The target is a bacterial N-acetylmuramoyl-L-alanine amidase, or one domain of it: MTILPLLFGLAAIQRQIPETMPVPWTEPGRGRFYWLMSPNFNDRPKDAVIDTVVVHATVVPTLEKTAEVFLRTASQVSAHYTVGRDGSYVMQVRTQDRAWHAGAGFGPHGKPNPNHYSIGIEMVNLNDGKDPWPDEQIETLKWIIAGLKRRYPTIQQIMSHEYLARPAGRKSDPVAFPWEKLADLGLPMYFGQAEGPDTPKS

The starting design is a minibinder of 84 residues: MSEEILRALVDELIEVNEDKEKPVEITAKDEEGEKIVVMRHFKEGMLEFDLKGSDEDIREFLKLVVESESELSDIFKEVYYLWL

Folding the sequences together gives this model.
């Protein structure tokens, strides 16, 4: 249908060339997103079930520089999402594809090959115990996980990169992360170094 | 906002996306003054979007982009489920 000028035709749709893109920190960051396809991905195993979200810290100081790392074939790493401090986010691997984010490790109950069944979310943070976790960043993370639960009802847990990493101590991220803020998502959470029987810390 | 206006917004976005180098802002506004704004920018190999509007309008807009089966459909499918 062509929108007519008499009612809401051409006047209903306005195109303009902005002088600057608005970056309103005061608005939810979830409406602002980026797509930059990483070459660092492959197929998940044919029978894989997406059942896990892994939360990382980038150590890299910005969204943009993190995205650049995942664009380079030489890095051999990627994630599905990177969430900036302002709550904006980059998507670099389709969630049905295997991103290369976990490295050597195991999920709860000794489940091998976390990249096969997980979605990797990188949170921009220096991971030094001093860099804060802004509210907008956490709210976008929660919003992404809630959406992933709707898309993949098989998602049954969240874990930290630190938890899955083997040998224990290979990774420390995310340091000082406010896990309690994710509790209302209703998913078991595994974080800290794995020490014996797998018990969620929700 | 009516489906007809949202479809016109989708058609406009698909058309402007053929020239990725130019930033664009597209506003759709209904008779009650409610609006949805789509900003699209191509920056150093990265497609950037900023969506402003009610959650309901954004959700329906995203659904229509996915249904369009344009080159934007695959990108917006990853986003659409976040708004459900």

The site spans two target strands, around Ala12 to Gln16 and Arg32 to Leu36, each paired with a binder strand. Nearby, the target's Phe33, Trp35, Tyr89, Met91 and Trp143 form a largely nonpolar surface, bordered by arginines, that receives the binder's third helix. All structures here are predicted, and every verdict on binding is calculated from them rather than measured.

Each variant is built on and compared with the working design, the best one so far. Edited residues always belong to the binder, and the partners they touch belong to the target.

The first variant is Glu12Met/Leu51Ile/Glu78Gln. Glu12 and Glu78 form salt bridges with the target's Arg15 and Arg151, respectively, and Leu51 rests against Phe33. The calculation disfavors this variant. Both salt bridges disappear, and Ile51 keeps its backbone hydrogen bond to Gly31 but leaves Phe33. Gln78 adds a hydrogen bond to Gln96, probably too little compensation. The starting sequence remains the working design.

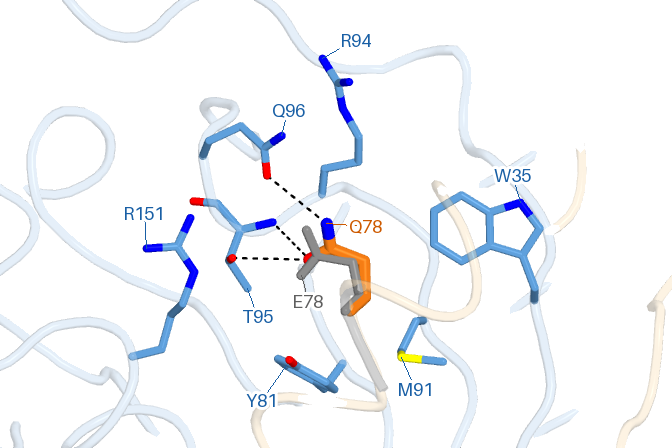
Glu78Gln near the target's Arg94, Thr95, Gln96 and Arg151, with the old side chain in gray, the new one in orange and target residues in blue. Dashes in these pictures mark polar contacts in a single prediction; the text counts only contacts that most of the models share.

In Ile26Leu/Leu82Phe, the first-strand Ile26 only grazes the target's Ile13 and Gln14, while Leu82, on the third helix, sits among Tyr89, Trp143, Ile144 and Gly147. The pair is expected to enhance affinity. Leu26 packs against Arg15, and Phe82 keeps the leucine's packing partners while also reaching the target's Tyr81. The larger ring may fill this aromatic pocket better, although either edit could be responsible. Both are carried forward.

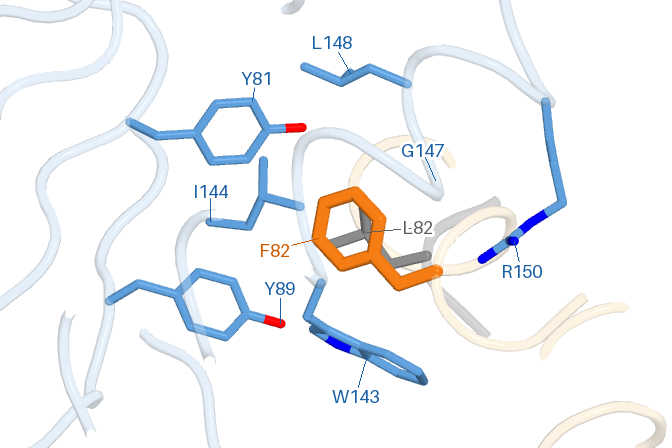
Leu82Phe among the target's Tyr81, Tyr89, Trp143 and Ile144.

Val24Ile/Asp74Ile alters a valine in marginal contact with the target's Arg15 and Gln16, and an aspartate that pairs with Arg94. Predicted affinity is essentially unchanged. Neither isoleucine makes much contact, and the salt bridge is lost, suggesting that this charge pair contributes little by itself. Neither edit is kept.

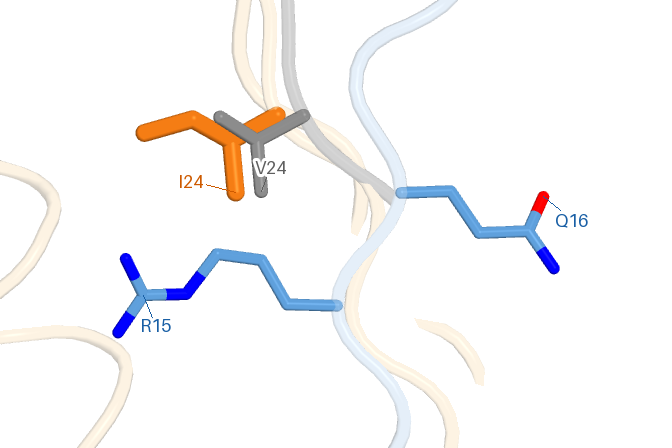
Val24Ile beside the target's Arg15 and Gln16.

Next comes Met39Leu/Asp50Asn/Glu78Met. Met39 and Asp50 both touch the target's Trp25, and Asp50 also meets Arg32. Glu78 lies against Arg94, hydrogen bonds to Thr95 and pairs with Arg151. This combination is favored by the calculation. Leu39 contacts Pro22, and Asn50 hydrogen bonds to Thr26. Met78 gives up the polar side-chain contacts but nestles against the target's Trp35, Tyr81, Met91, Val93 and Arg94. Unlike the earlier glutamine, it plausibly repays the lost salt bridge with hydrophobic packing, though its share is not isolated. All three edits join the working design.

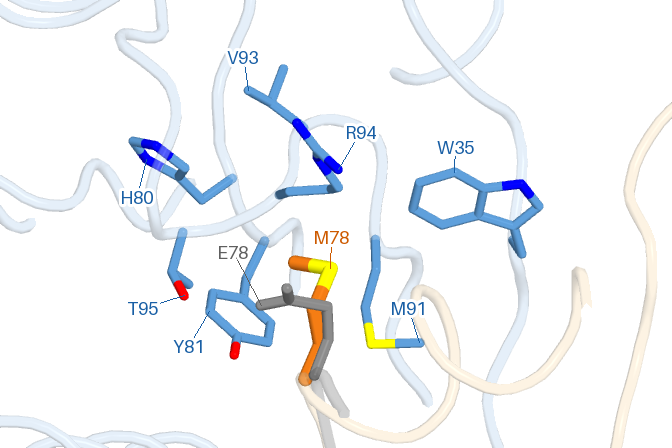
Glu78Met with the target's Trp35, Tyr81, Met91, Val93 and Arg94.

In Glu44Asp/Met46Leu/Val79Arg, the original Glu44 lies near the like charge of the target's Glu64. Met46 covers Tyr34, Leu36 and Val90, and Val79 contacts Phe33, Tyr89 and Met91. The variant is strongly disfavored, and no reliable complex is predicted. Forcing a long, charged arginine into the valine's nonpolar surroundings is a likely cause. The working design stands.

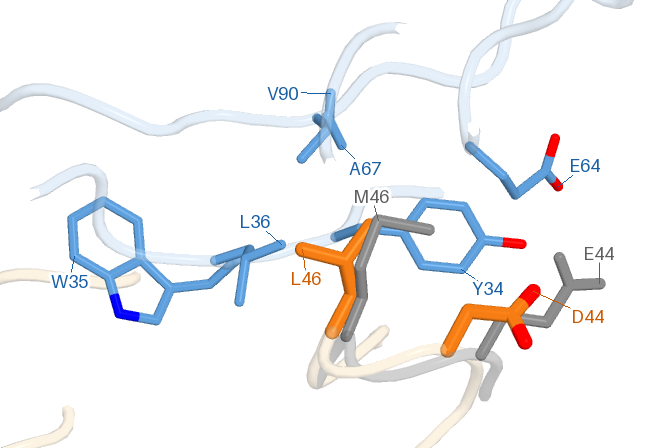
Met46Leu and Glu44Asp, overlaid on the earlier pose, near the target's Tyr34, Leu36, Glu64 and Val90.

Ala28Met/Phe49Asn/Lys52Arg changes three strand residues. Ala28 brushes the target's Ala12 and Ile13, Phe49 meets Phe33 through both backbone hydrogen bonding and packing, and Lys52 lies on Trp25. A sharp reduction in affinity is expected, and the model cannot place the binder with confidence. A small polar asparagine may be a poor substitute for the ring against Phe33. The edits are discarded.

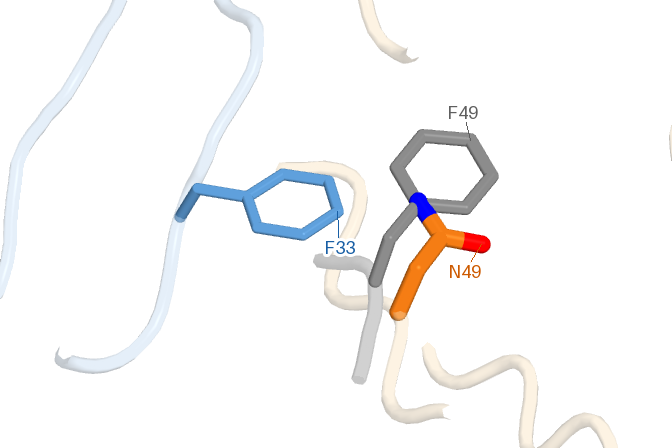
Phe49Asn opposite the target's Phe33.

Lys43Ala/Leu51Phe/Leu84Gly replaces two residues that scarcely reach the target, at Tyr34 and Arg150, together with the leucine that contacts Gly31 and Phe33. The calculation disfavors it by a wide margin, so it is dropped. Phe51 retains both contacts, Ala43 makes no consistent one, and Gly84 remains peripheral. The binder's Phe82 trades Arg30 for backbone hydrogen bonds to Trp143 and Arg150. These modest differences do not explain so large a decline.

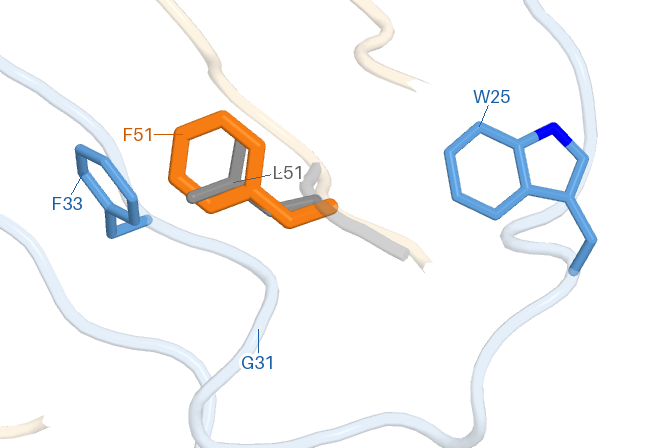
Leu51Phe near the target's Trp25, Gly31 and Phe33.

In Glu4Phe/Lys43Thr/Phe49Tyr, Glu4 has no regular partner, Lys43 just reaches the target's Tyr34, and Phe49 packs against Phe33. This variant is expected to reduce affinity greatly, and its binding mode is uncertain. Tyrosine adds only a hydroxyl, which a snug nonpolar site might not accommodate, but the other edits could also contribute. The working design is retained.

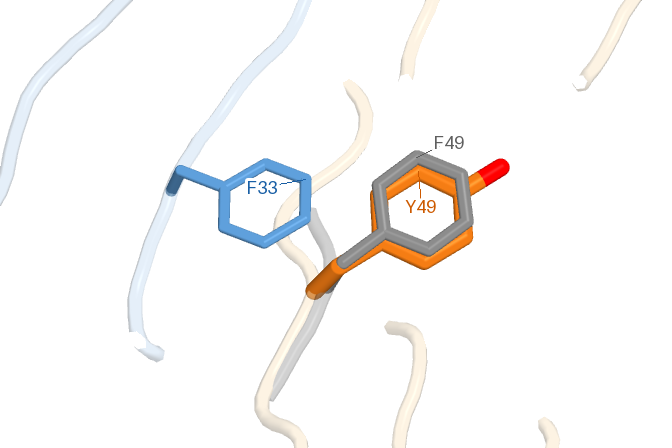
Phe49Tyr, overlaid on the earlier pose, beside the target's Phe33.

Asp19Glu/Pro23Met/Lys29Thr involves the first helix and strand. Asp19 makes no lasting contact, Pro23 touches the target's Pro18, and Lys29 bonds to Ala12 through the backbone. The calculation favors the variant. Glu19, longer by one methylene, reaches Arg15 to form a salt bridge. Met23 spreads across Pro18, Thr20 and Met21, while Thr29, well suited to a strand, preserves the backbone bond. Extra reach at 19 and 23 may account for the gain. This becomes the working design.

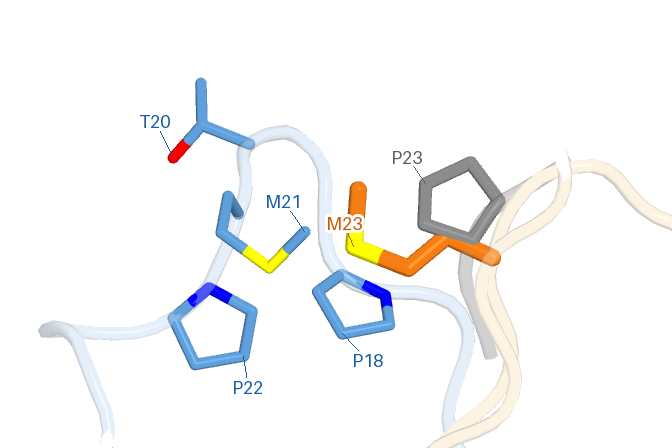
Pro23Met against the target's Pro18, Thr20, Met21 and Pro22.

Phe49Leu/Leu51Ala changes two third-strand residues that both pack against the target's Phe33 and hydrogen bond to its backbone or that of Gly31. Expected affinity falls steeply, with no dependable pose. Both replacements are nonpolar but smaller, so hydrophobicity alone seems insufficient here, and shape probably matters. Neither is adopted.

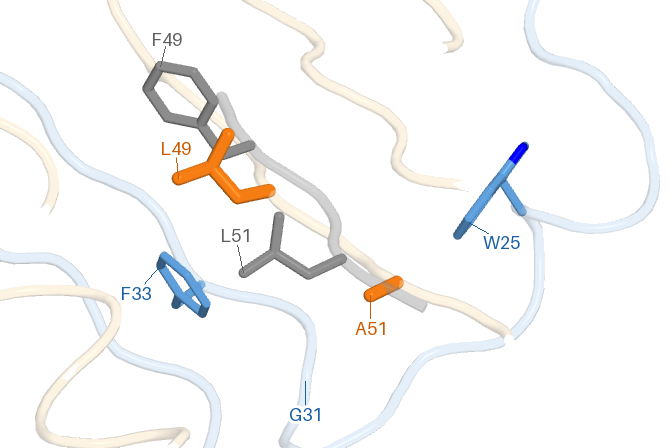
Phe49Leu and Leu51Ala near the target's Trp25, Gly31 and Phe33.

In Lys20Gly/Asp74Glu/Lys77Arg, the loop residue Lys20 has no steady partner, Asp74 pairs with the target's Arg94, and Lys77 grazes Arg151. The set is heavily disfavored and is not kept. Glu74 hydrogen bonds to Gln96 instead, and Arg77 packs against Arg151. The binder also shifts, and its first helix loses contacts with Ile13 and Arg15. Since Ile74 lost the Arg94 salt bridge without an evident net cost, this wider displacement is the likelier explanation.

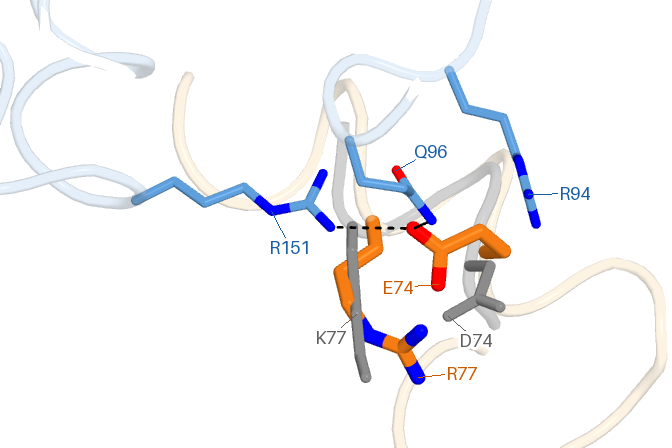
Asp74Glu and Lys77Arg near the target's Arg94, Gln96 and Arg151, with the old binder overlaid on the new pose.

Ile5Leu/Ala8Lys/Arg40Phe alters Ile5, which skims the target's Ile13, Ala8, which packs against it, and Arg40, which has no consistent partner. The edits are expected to reduce affinity severely, and no convincing complex emerges. Lysine may be too long and polar for the space that alanine occupies against Ile13. The working design is unchanged.

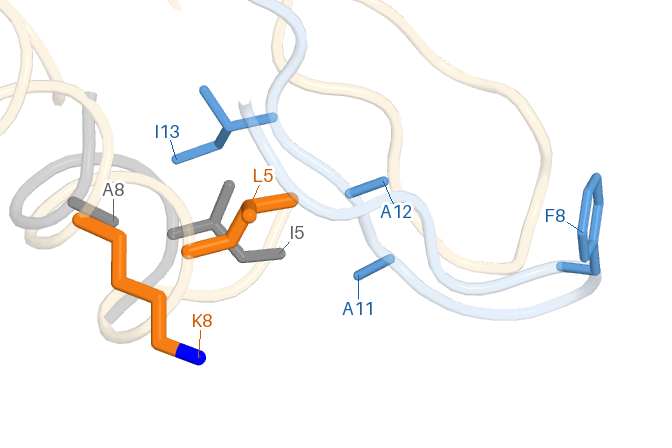
Ile5Leu and Ala8Lys near the target's Phe8, Ala11, Ala12 and Ile13.

In Glu25Thr/Phe49Glu/Tyr81Trp, Glu25 pairs through its backbone with the target's Gln16, and Phe49 contacts Phe33. The binder's Tyr81 lies along Gly147, Arg150 and Arg151. The calculation strongly disfavors this variant and finds no secure placement for it. A carboxylate against Phe33 would probably be costly to bury, and tryptophan might crowd the target helix. None of the edits is retained.

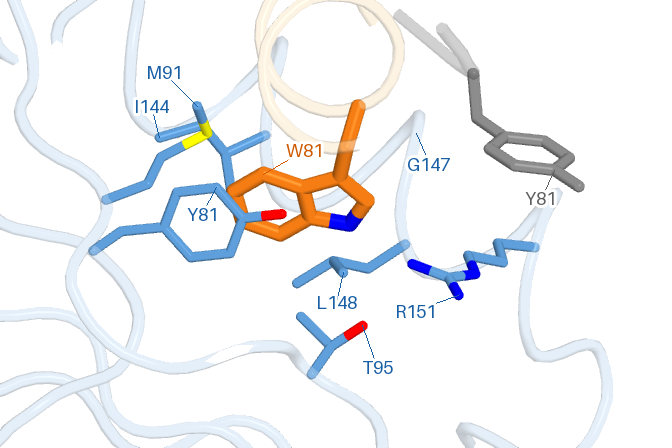
The binder's Tyr81Trp, overlaid on the earlier pose, near the target's Ile144, Gly147, Leu148 and Arg151.

Met23Trp/Thr27Leu/Lys52Ile replaces the methionine spanning the target's Pro18, Thr20 and Met21, a threonine backbone-bonded to Gln14, and the lysine on Trp25. It is expected to reduce affinity. Trp23 reaches no new partner, Leu27 keeps the backbone bond and adds packing on Gln14, and Ile52 loses Trp25. That loss may outweigh anything the added bulk provides, and the variant is set aside.

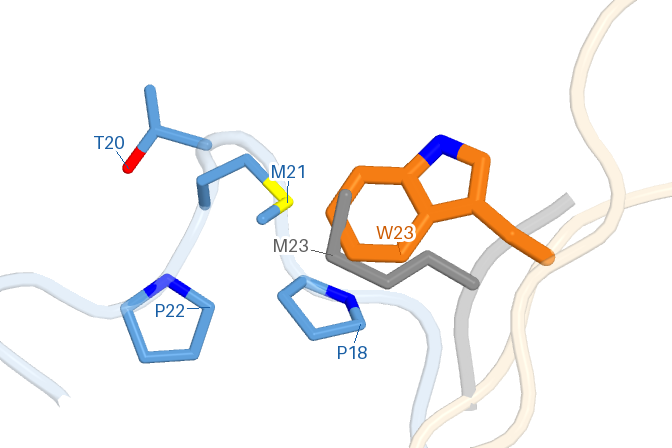
Met23Trp beside the target's Pro18, Thr20, Met21 and Pro22.

In Val16Trp/Met23Val/His41Met, Val16 contacts the target's Arg15, Met23 covers Pro18, Thr20 and Met21, and His41 touches Met21. The result is strongly disfavored by the calculation, and the working design stays. Trp16 and Met41 keep the same partners, while the shorter Val23 loses Thr20. Reduced reach may contribute, but the contacts do not account for the size of the drop.

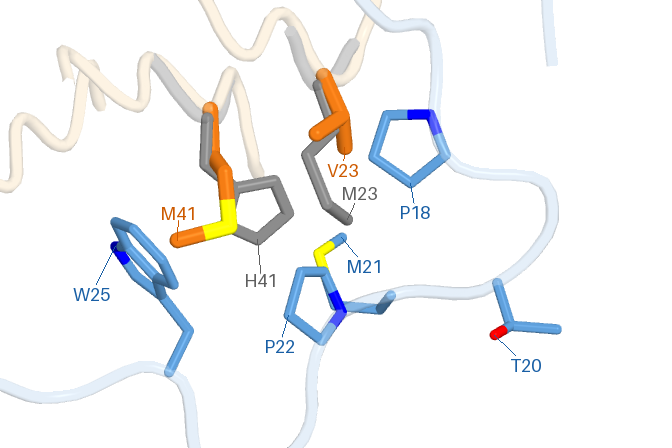
Met23Val and His41Met near the target's Pro18, Thr20, Met21 and Trp25.

The best design overall therefore carries Asp19Glu/Pro23Met/Ile26Leu/Lys29Thr/Met39Leu/Asp50Asn/Glu78Met/Leu82Phe. Its interface is confidently modelled, and it is expected to bind far more strongly than the starting design.

Its sequence is: MSEEILRALVDELIEVNEEKEKMVELTATDEEGEKIVVLRHFKEGMLEFNLKGSDEDIREFLKLVVESESELSDIFKMVYYFWL

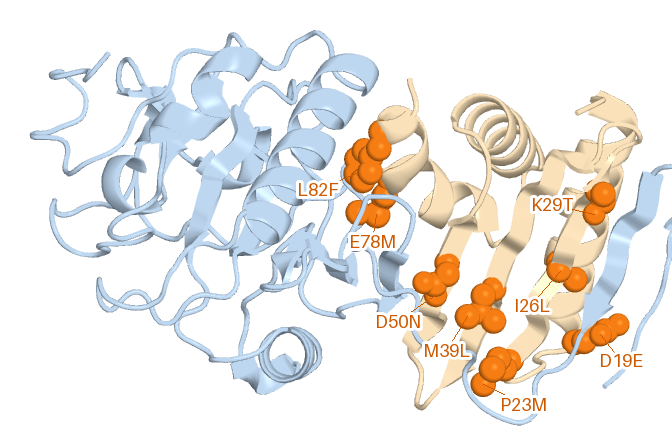
The final complex, with the target in pale blue, the binder in pale orange and the side chains that differ from the start as orange spheres.

The predictions favor a binder that pairs with both target strands, through binder positions 25, 27 and 29 on one side and 47, 49 and 51 on the other. Against the target's Phe33, they favor retaining Phe49 and Leu51. Every variant that changes either is disfavored, although always with other edits present. On the third helix, they favor methionine at 78, valine at 79 and phenylalanine at 82, fitted to the nonpolar surface running from the target's Trp35 and Met91 to Tyr89 and Trp143.

Around this core, the favored design places glutamates at 12 and 19 beside the target's Arg15, a small alanine at 8 against Ile13, and a flexible methionine at 23 over the loop from Pro18 to Met21. The calculations argue against charges at binder positions 8, 49 and 79, against shrinking the side chains that cover the target's Phe33, and against bulk that reaches no new partner. Because the edits come in groups, each of these preferences remains an inference.